# Designing a minibinder for NCAV_0890

The target is NCAV_0890, an archaeal protein of the UPF0147 family; the sequence used may be one domain of it. The binding site is a helical surface that mixes nonpolar, polar and charged side chains.

Target sequence: MVISLASRRQQEKQEKERENKEKILKAVSILMSVADNTMTPKQVRQSIKDIINNLKDEKIDAGVRAANAISMLDELTQSPNVPSHMRVTLWQVVSVLESIRT

Starting binder, 80 residues: SLEAIFQKYGIFLQEYFEENIGTITEEELNALFKEKMQEAIDEAIAQGVPPEEAERILKRIFGRMQRAQILELDAVKAAQ

Structure prediction before any mutation:
Amino acid sequence: MVISLASRRQQEKQEKERENKEKILKAVSILMSVADNTMTPKQVRQSIKDIINNLKDEKIDAGVRAANAISMLDELTQSPNVPSHMRVTLWQVVSVLESIRT
Amino acid sequence: SLEAIFQKYGIFLQEYFEENIGTITEEELNALFKEKMQEAIDEAIAQGVPPEEAERILKRIFGRMQRAQILELDAVKAAQ
């Protein structure tokens, strides 16, 4: 029983780490699409690049990266410089990041 | 997927708000969000999303969007 419990916990940890990595990659992919759009205002594009860099920093726990990115996205979506349809896309990124479990 | 579902309903809500910001009341906006959020949750559950996950995540995201639109509506009213 002890060995079985430890083995199951290791499998669950590895599964969660894989799922979180996939979710972060999805969030980054969406954000890169917004940043590559020529219609994206310069200051919004820079903020998005900063969020992407935070999400890619694998030295930091995935849950911490997600929480920081959500905070940065909350600030960005309140900016009057963000076009309306872009806000919806940024909230979509928040929804992906909110699904990350620790 | 939850993000695809939110995108569909979120685009509708944003376009409706932009088209009606001059006439919509806060009460009407809140009622619309309640209706569309429930539709999104039901669709997510129908697609196989666990009900607890669908409700928790969609309520949080629609809540963020709703708060942003209320703040924008208040700002427009104050400028009049």
């Amino acid at each position: 029983m002890v060995i079985s419990l430890a083995s199951r916990r290791q499998q669950e940890k590895q599964e969660k780490e894989r799922e979180n990595k996939e979710k972060i990659l999805k969030a980054v992919s969406i954000l890169m699409s917004v940043a590559d759009n020529t219609m994206t205002p310069k200051q919004v594009r820079q903020s998005i690049k900063d969020i992407i860099n935070n999400l890619k920093d694998e030295k930091i726990d995935a849950g911490v990266r997600a929480a920081n990115a959500i905070s940065m996205l909350d600030e960005l979506t309140q900016s009057p410089n963000v076009p309306s349809h872009m806000r919806v896309t940024l909230w979509q990124v928040v929804s992906v990041l909110e699904s990350i479990r620790t | 997927s939850l993000e695809a579902i939110f995108q569909k309903y979120g685009i509708f809500l944003q376009e409706y708000f932009e088209e009606n910001i001059g006439t919509i009341t806060e009460e009407e906006l809140n009622a619309l969000f309640k209706e569309k959020m429930q539709e999104a949750i039901d669709e997510a559950i129908a697609q196989g999303v666990p009900p607890e996950e669908a409700e928790r995540i969609l309520k949080r995201i629609f809540g963020r969007m709703q708060r942003a639109q209320i703040l924008e509506l208040d700002a427009v009213k104050a400028a009049q």

The site includes the target's nonpolar V88, W91 and V94, polar Q78, Q92 and S95, and charged D74, R87 and E98. The binder meets it with helices 1 and 3. Every edit changes the binder and is made on, and compared with, the best design so far. All structures and binding outcomes here are computed predictions, not measurements.

## Trial 1

Problem: M37K places a charge on helix 2, where methionine has no consistent contact with the target. What follows?

Solution: The ranking is about the same, and M37 stays. Lysine makes no lasting contact either, which probably explains the result, though binder F6 gains a contact with target V88.

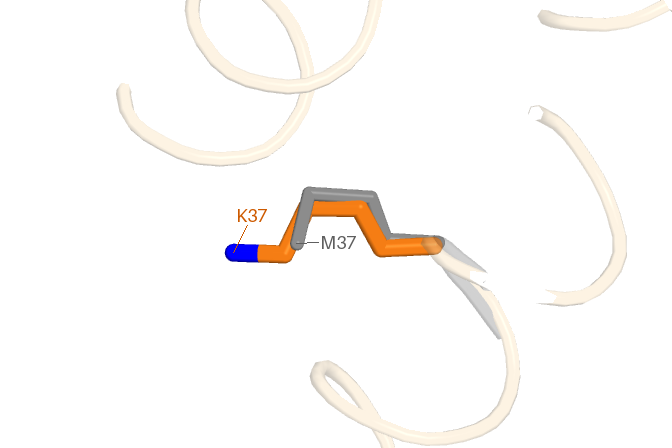
M37K has no target residue near enough to draw; close-ups show the old side chain in gray, the new in orange and target residues in blue. Here and below, any dashes link polar atoms that lie close in one sampled model; the description keeps to bonds found in a majority of the models.

## Trial 2

Problem: G10M adds a side chain on helix 1, where glycine only grazes target V88. Does it help or hurt?

Solution: It is expected to help and is carried forward. M10 lies against target V88, W91 and Q92, probably filling a largely nonpolar gap. Binder F6 gains contact with target S95, and binder I61 with target E98. Packing is lost between binder E3 and target K26, and from binder F6 and Q7 to target Q92.

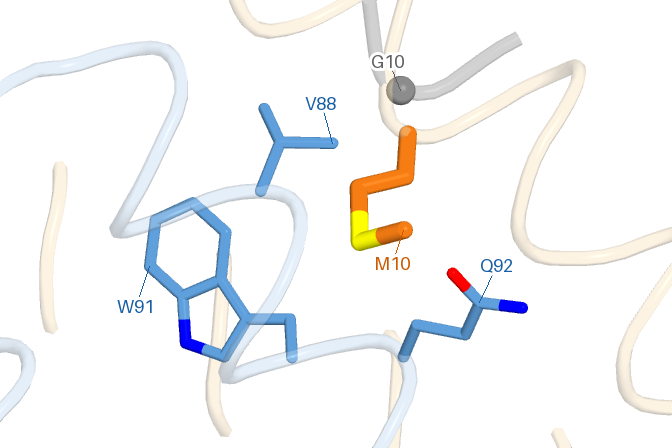
G10M beside target V88, W91 and Q92.

## Trial 3

Problem: F12Y adds a hydroxyl to a helix 1 ring with no regular target partner. How does it rank?

Solution: It ranks about level, so F12 remains. Binder Q7 regains contact with target Q92, but tyrosine also stays out of the interface, likely leaving its hydroxyl little to contribute.

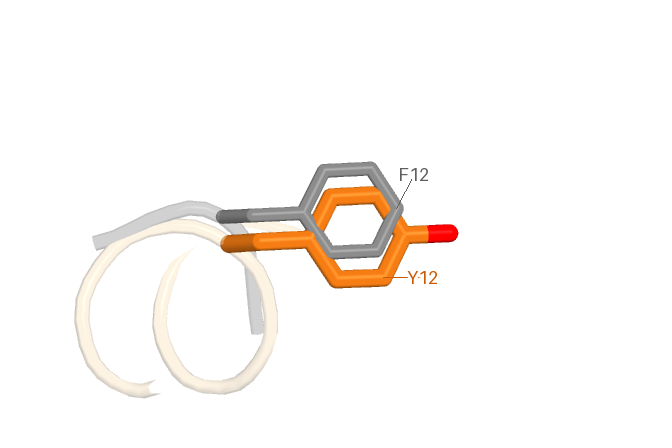
F12Y, with no target residue close enough to show.

## Trial 4

Problem: M10R swaps in arginine for the methionine touching target V88, W91 and Q92. What is predicted?

Solution: The variant is predicted to bind far more weakly and is dropped. It cannot be placed reliably on the target, so its contacts are unknown. Burying a charge against valine and tryptophan is plausibly costly.

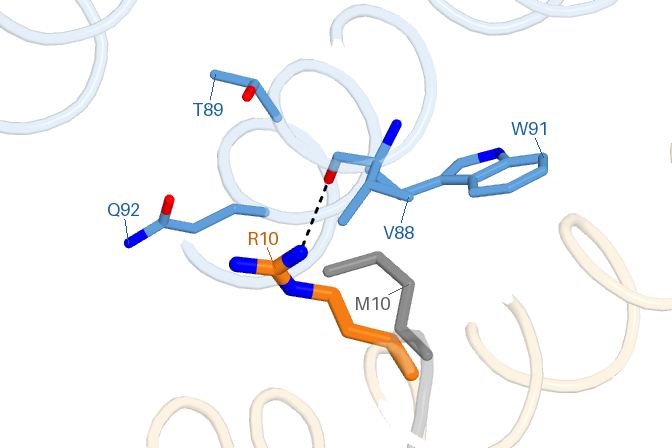
M10R with target V88, T89, W91 and Q92.

## Trial 5

Problem: F6K/Q14R puts positive charges on helix 1, where F6 rests on target W91 and S95, and Q14 on target V88. How does the pair fare?

Solution: It ranks far lower, and neither edit is kept. No dependable complex emerges. Charges may suit this mostly nonpolar patch poorly, but the edits' effects cannot be separated.

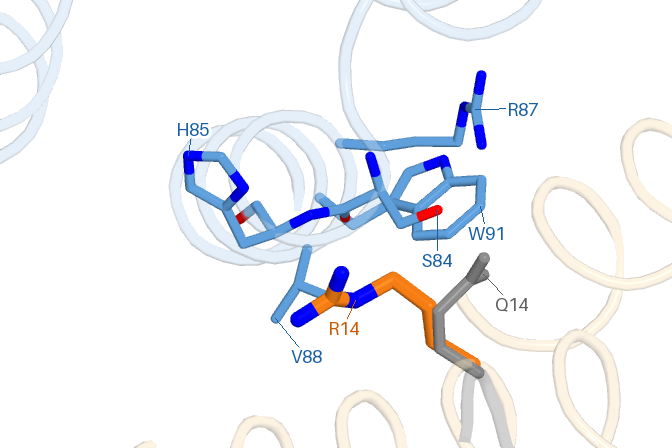
Q14R, with the variant overlaid on the earlier design's pose, near target S84, H85, R87, V88 and W91.

## Trial 6

Problem: F6E substitutes an acid for the ring lying on target W91 and S95. What is the effect?

Solution: The edit is expected to hurt, so F6 stays. The binder's placement is uncertain. Glutamate probably cannot replace aromatic packing against tryptophan, and its charge prefers water.

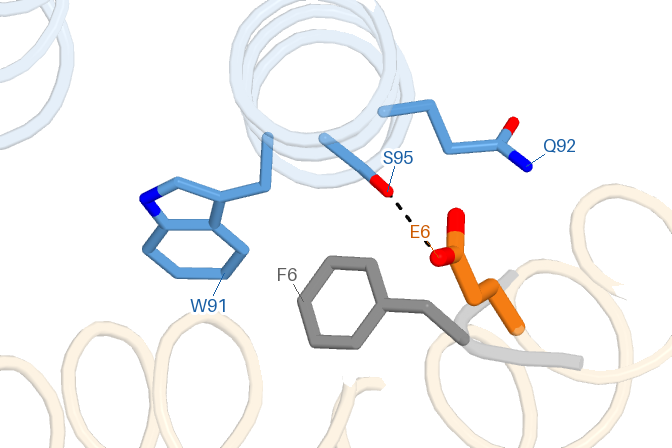
F6E next to target W91, Q92 and S95.

## Trial 7

Problem: R60Y changes a helix 3 arginine that leans on target E98 and forms a salt bridge with it. How does tyrosine compare?

Solution: A weaker binder is expected, and R60 is retained. The modelled arrangement is unreliable, but losing the charge pairing is a reasonable explanation.

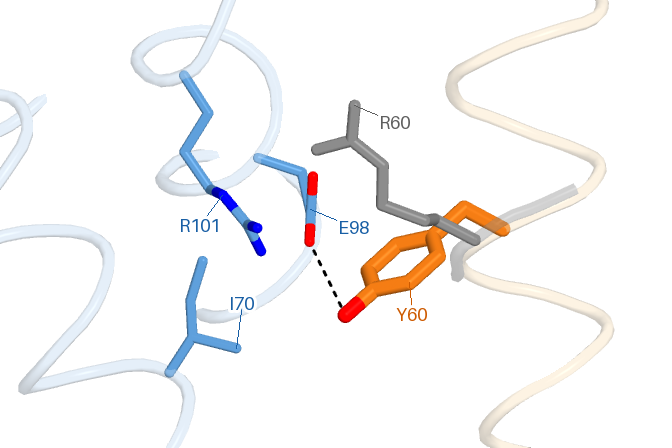
R60Y among target I70, E98 and R101.

## Trial 8

Problem: L71I moves the branch point of a helix 3 side chain that touches target Q78. What happens?

Solution: The prediction is essentially unchanged, and the edit is not adopted. Isoleucine also touches target Q78, suggesting that this contact tolerates either shape.

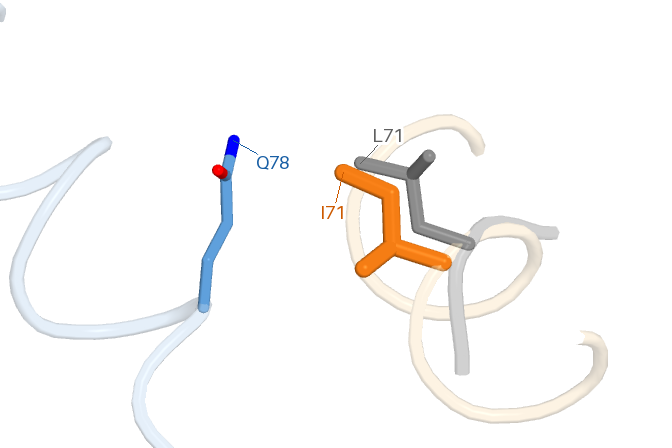
L71I beside target Q78.

## Trial 9

Problem: F6M puts a flexible nonpolar chain in place of the ring contacting target W91 and S95. How does it rank?

Solution: It ranks lower and is discarded, with no trustworthy bound structure. Since glutamate also ranks lower here, the position seems to favor phenylalanine's flat ring, beyond simply being nonpolar.

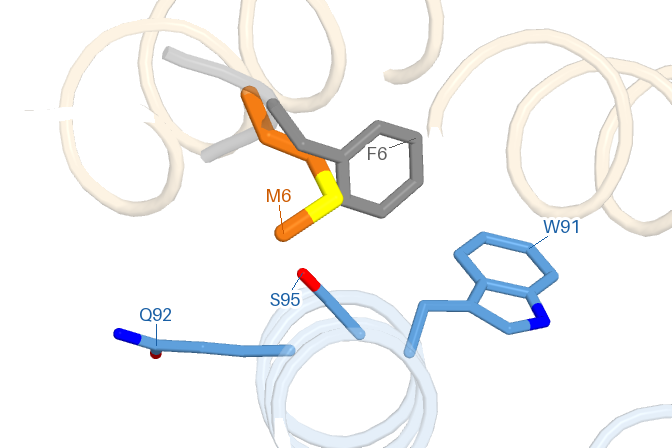
F6M with target W91, Q92 and S95.

## Trial 10

Problem: R64Y replaces a helix 3 arginine that sits against target D74 and forms salt bridges with target D74 and E98. What is expected?

Solution: Predicted binding is about the same, so R64 stays. Tyrosine contacts target I70, D74 and V94 and hydrogen-bonds to target E98. These interactions may offset the lost salt bridges.

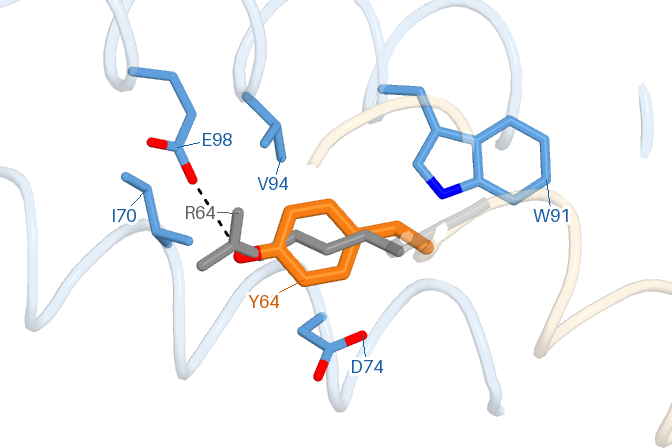
R64Y among target I70, D74, W91, V94 and E98.

## Trial 11

Problem: I61L exchanges isomers on helix 3, where isoleucine meets target S95 and E98. What follows?

Solution: The variant is predicted to bind more tightly and becomes the best design so far. Leucine keeps those contacts and also reaches target V94. Branching farther from the backbone may fit this surface better.

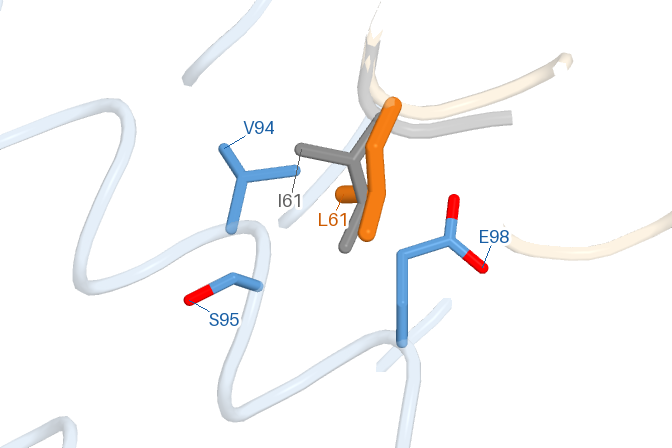
I61L against target V94, S95 and E98.

## Trial 12

Problem: L61K/E72L adds one charge and removes another on helix 3. L61 touches target V94, S95 and E98, while E72 forms a salt bridge with target R87. How does the design fare?

Solution: It is expected to be a far weaker binder, and both edits are dropped. Its position on the target is unresolved. A partly buried lysine, the lost salt bridge, or both could be responsible.

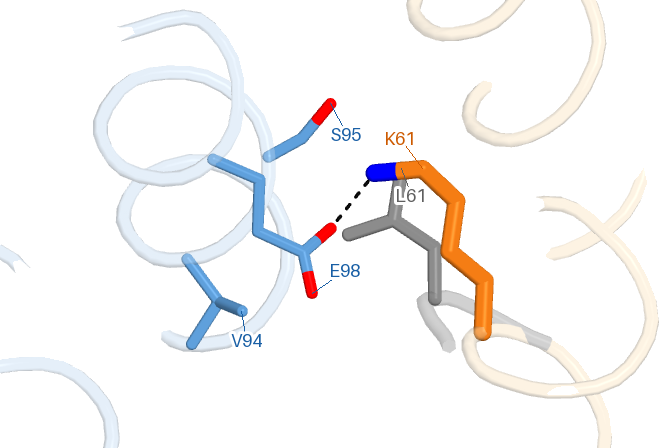
L61K near target V94, S95 and E98.

## Trial 13

Problem: Q7N shortens a helix 1 amide that, in the best design so far, again touches target Q92. What is the effect?

Solution: The design ranks far higher, and N7 is carried forward. Asparagine hydrogen-bonds to target S95. Its shorter, less flexible chain may hold the amide well placed for the serine hydroxyl.

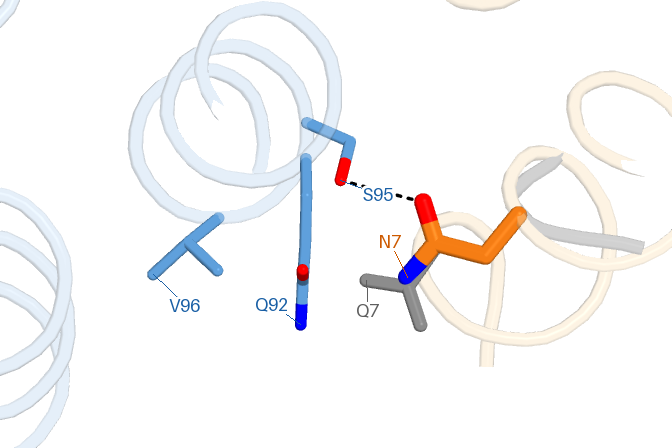
Q7N with target Q92, S95 and V96.

## Trial 14

Problem: I11L/L71K edits helices 1 and 3. I11 has no persistent target contact, and L71 rests against target Q78. What is predicted?

Solution: The pair is expected to help, and both edits are kept. L11 just brushes target V88, while K71 hydrogen-bonds to the backbone of target Q78. That bond is a plausible contributor, though neither edit is tested alone.

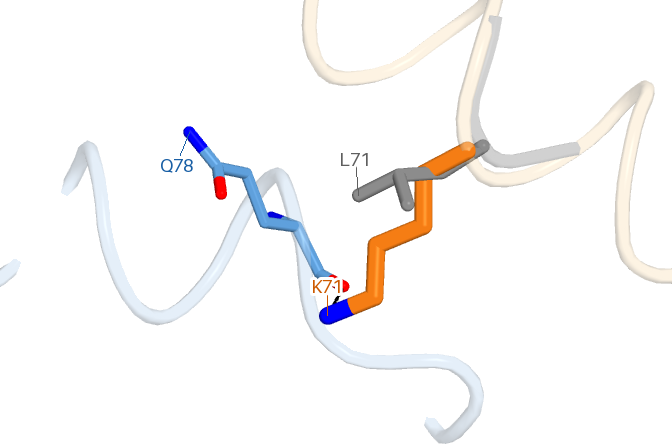
L71K beside target Q78.

## Trial 15

Problem: E72G removes a side chain that now hydrogen-bonds to target S84 as well as pairing with target R87. How does it compare?

Solution: Much weaker binding is predicted, so E72 stays. Glycine holds no stable target contact. Binder F6, N7 and R64 also lose packing on target W91, the bond to target S95 and packing on target D74, respectively, although binder E18 gains a hydrogen bond to target S84. The glutamate likely anchors the wider interface, and glycine may also loosen the helix.

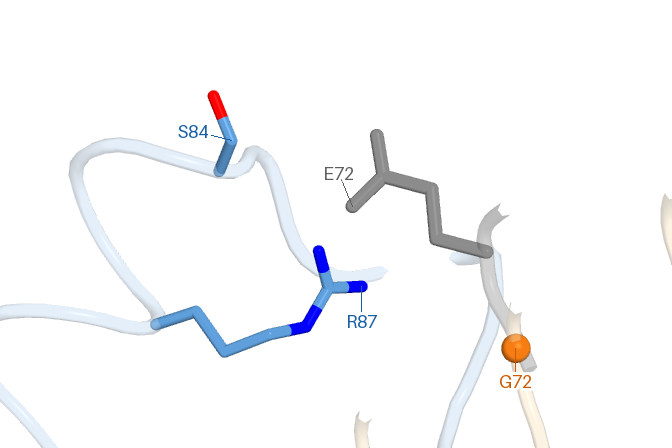
E72G with target S84 and R87.

## Trial 16

Problem: F6D/L11F removes one ring from helix 1 and adds another. F6 contacts target W91 and S95, and L11 skims target V88. What happens?

Solution: The pair is expected to hurt greatly and is rejected. No reliable binding geometry is found. Losing F6 fits the earlier results at that position, but the bulkier F11 may contribute too.

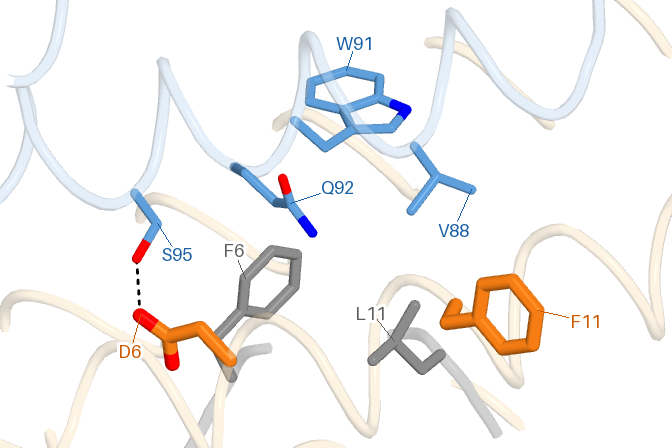
F6D/L11F near target V88, W91, Q92 and S95.

## Trial 17

Problem: K71A trims the lysine that hydrogen-bonds to the backbone of target Q78. How does it rank?

Solution: It ranks lower, and K71 remains. Alanine makes no sustained target contact, probably because it is too short. This supports a role for lysine's reach and amino group, without settling what L11 contributes.

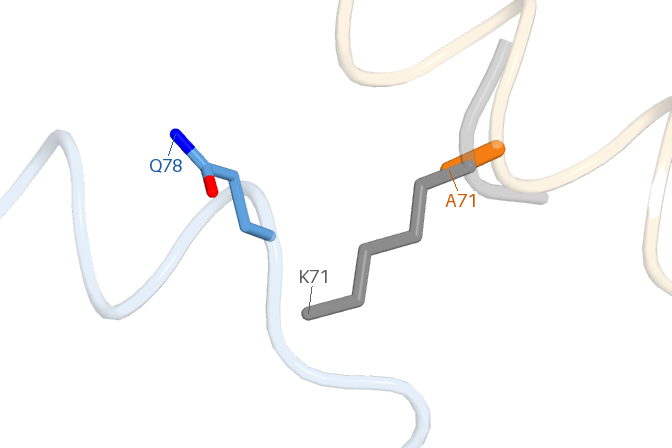
K71A next to target Q78.

## Trial 18

Problem: L61Y introduces an aromatic ring where leucine meets target V94, S95 and E98. What is expected?

Solution: The variant is predicted to bind far more weakly, so L61 stays. Its contacts cannot be assigned with confidence. Tyrosine may be too large for a space that seems to distinguish even leucine from isoleucine.

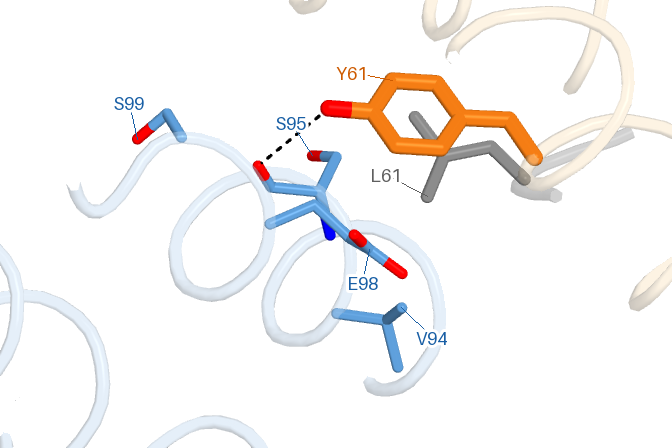
L61Y with target V94, S95, E98 and S99.

## The final design

The overall best design carries Q7N/G10M/I11L/I61L/L71K. It ranks far higher than the start, and its interface is predicted with confidence.

Final sequence: SLEAIFNKYMLFLQEYFEENIGTITEEELNALFKEKMQEAIDEAIAQGVPPEEAERILKRLFGRMQRAQIKELDAVKAAQ

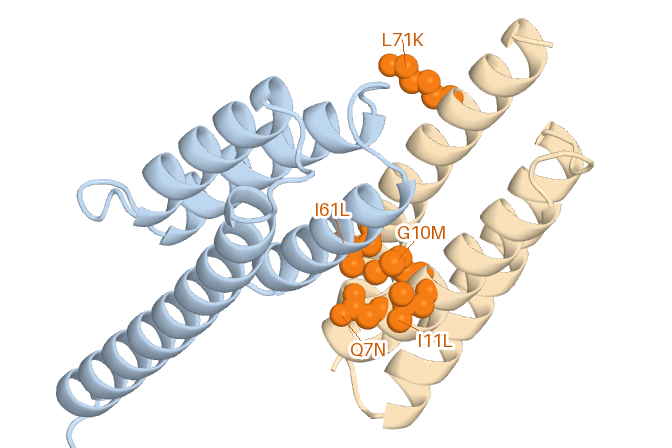
The final complex, with the target in pale blue, the binder in pale orange and side chains that differ from the start as orange spheres.

## What this target wants

The predictions favor nonpolar cover for target W91 and its neighbors: phenylalanine at binder position 6, methionine at 10, and leucine at 61 beside target V94. Binder M65 and A68 also touch target W91 but are untested.

Around this core, they favor polar side chains of suitable reach: a short amide at binder position 7 for target S95, arginine at 60 for target E98, lysine at 71 for the backbone of target Q78, and glutamate at 72 for target S84 and R87. Binder position 64 accepts arginine or tyrosine, and the edits tried outside the interface, at 12 and 37, change little.

The predictions disfavor losing the ring at binder position 6, placing a charge at 10, using tyrosine at 60 or 61, and cutting back the side chains at 71 or 72.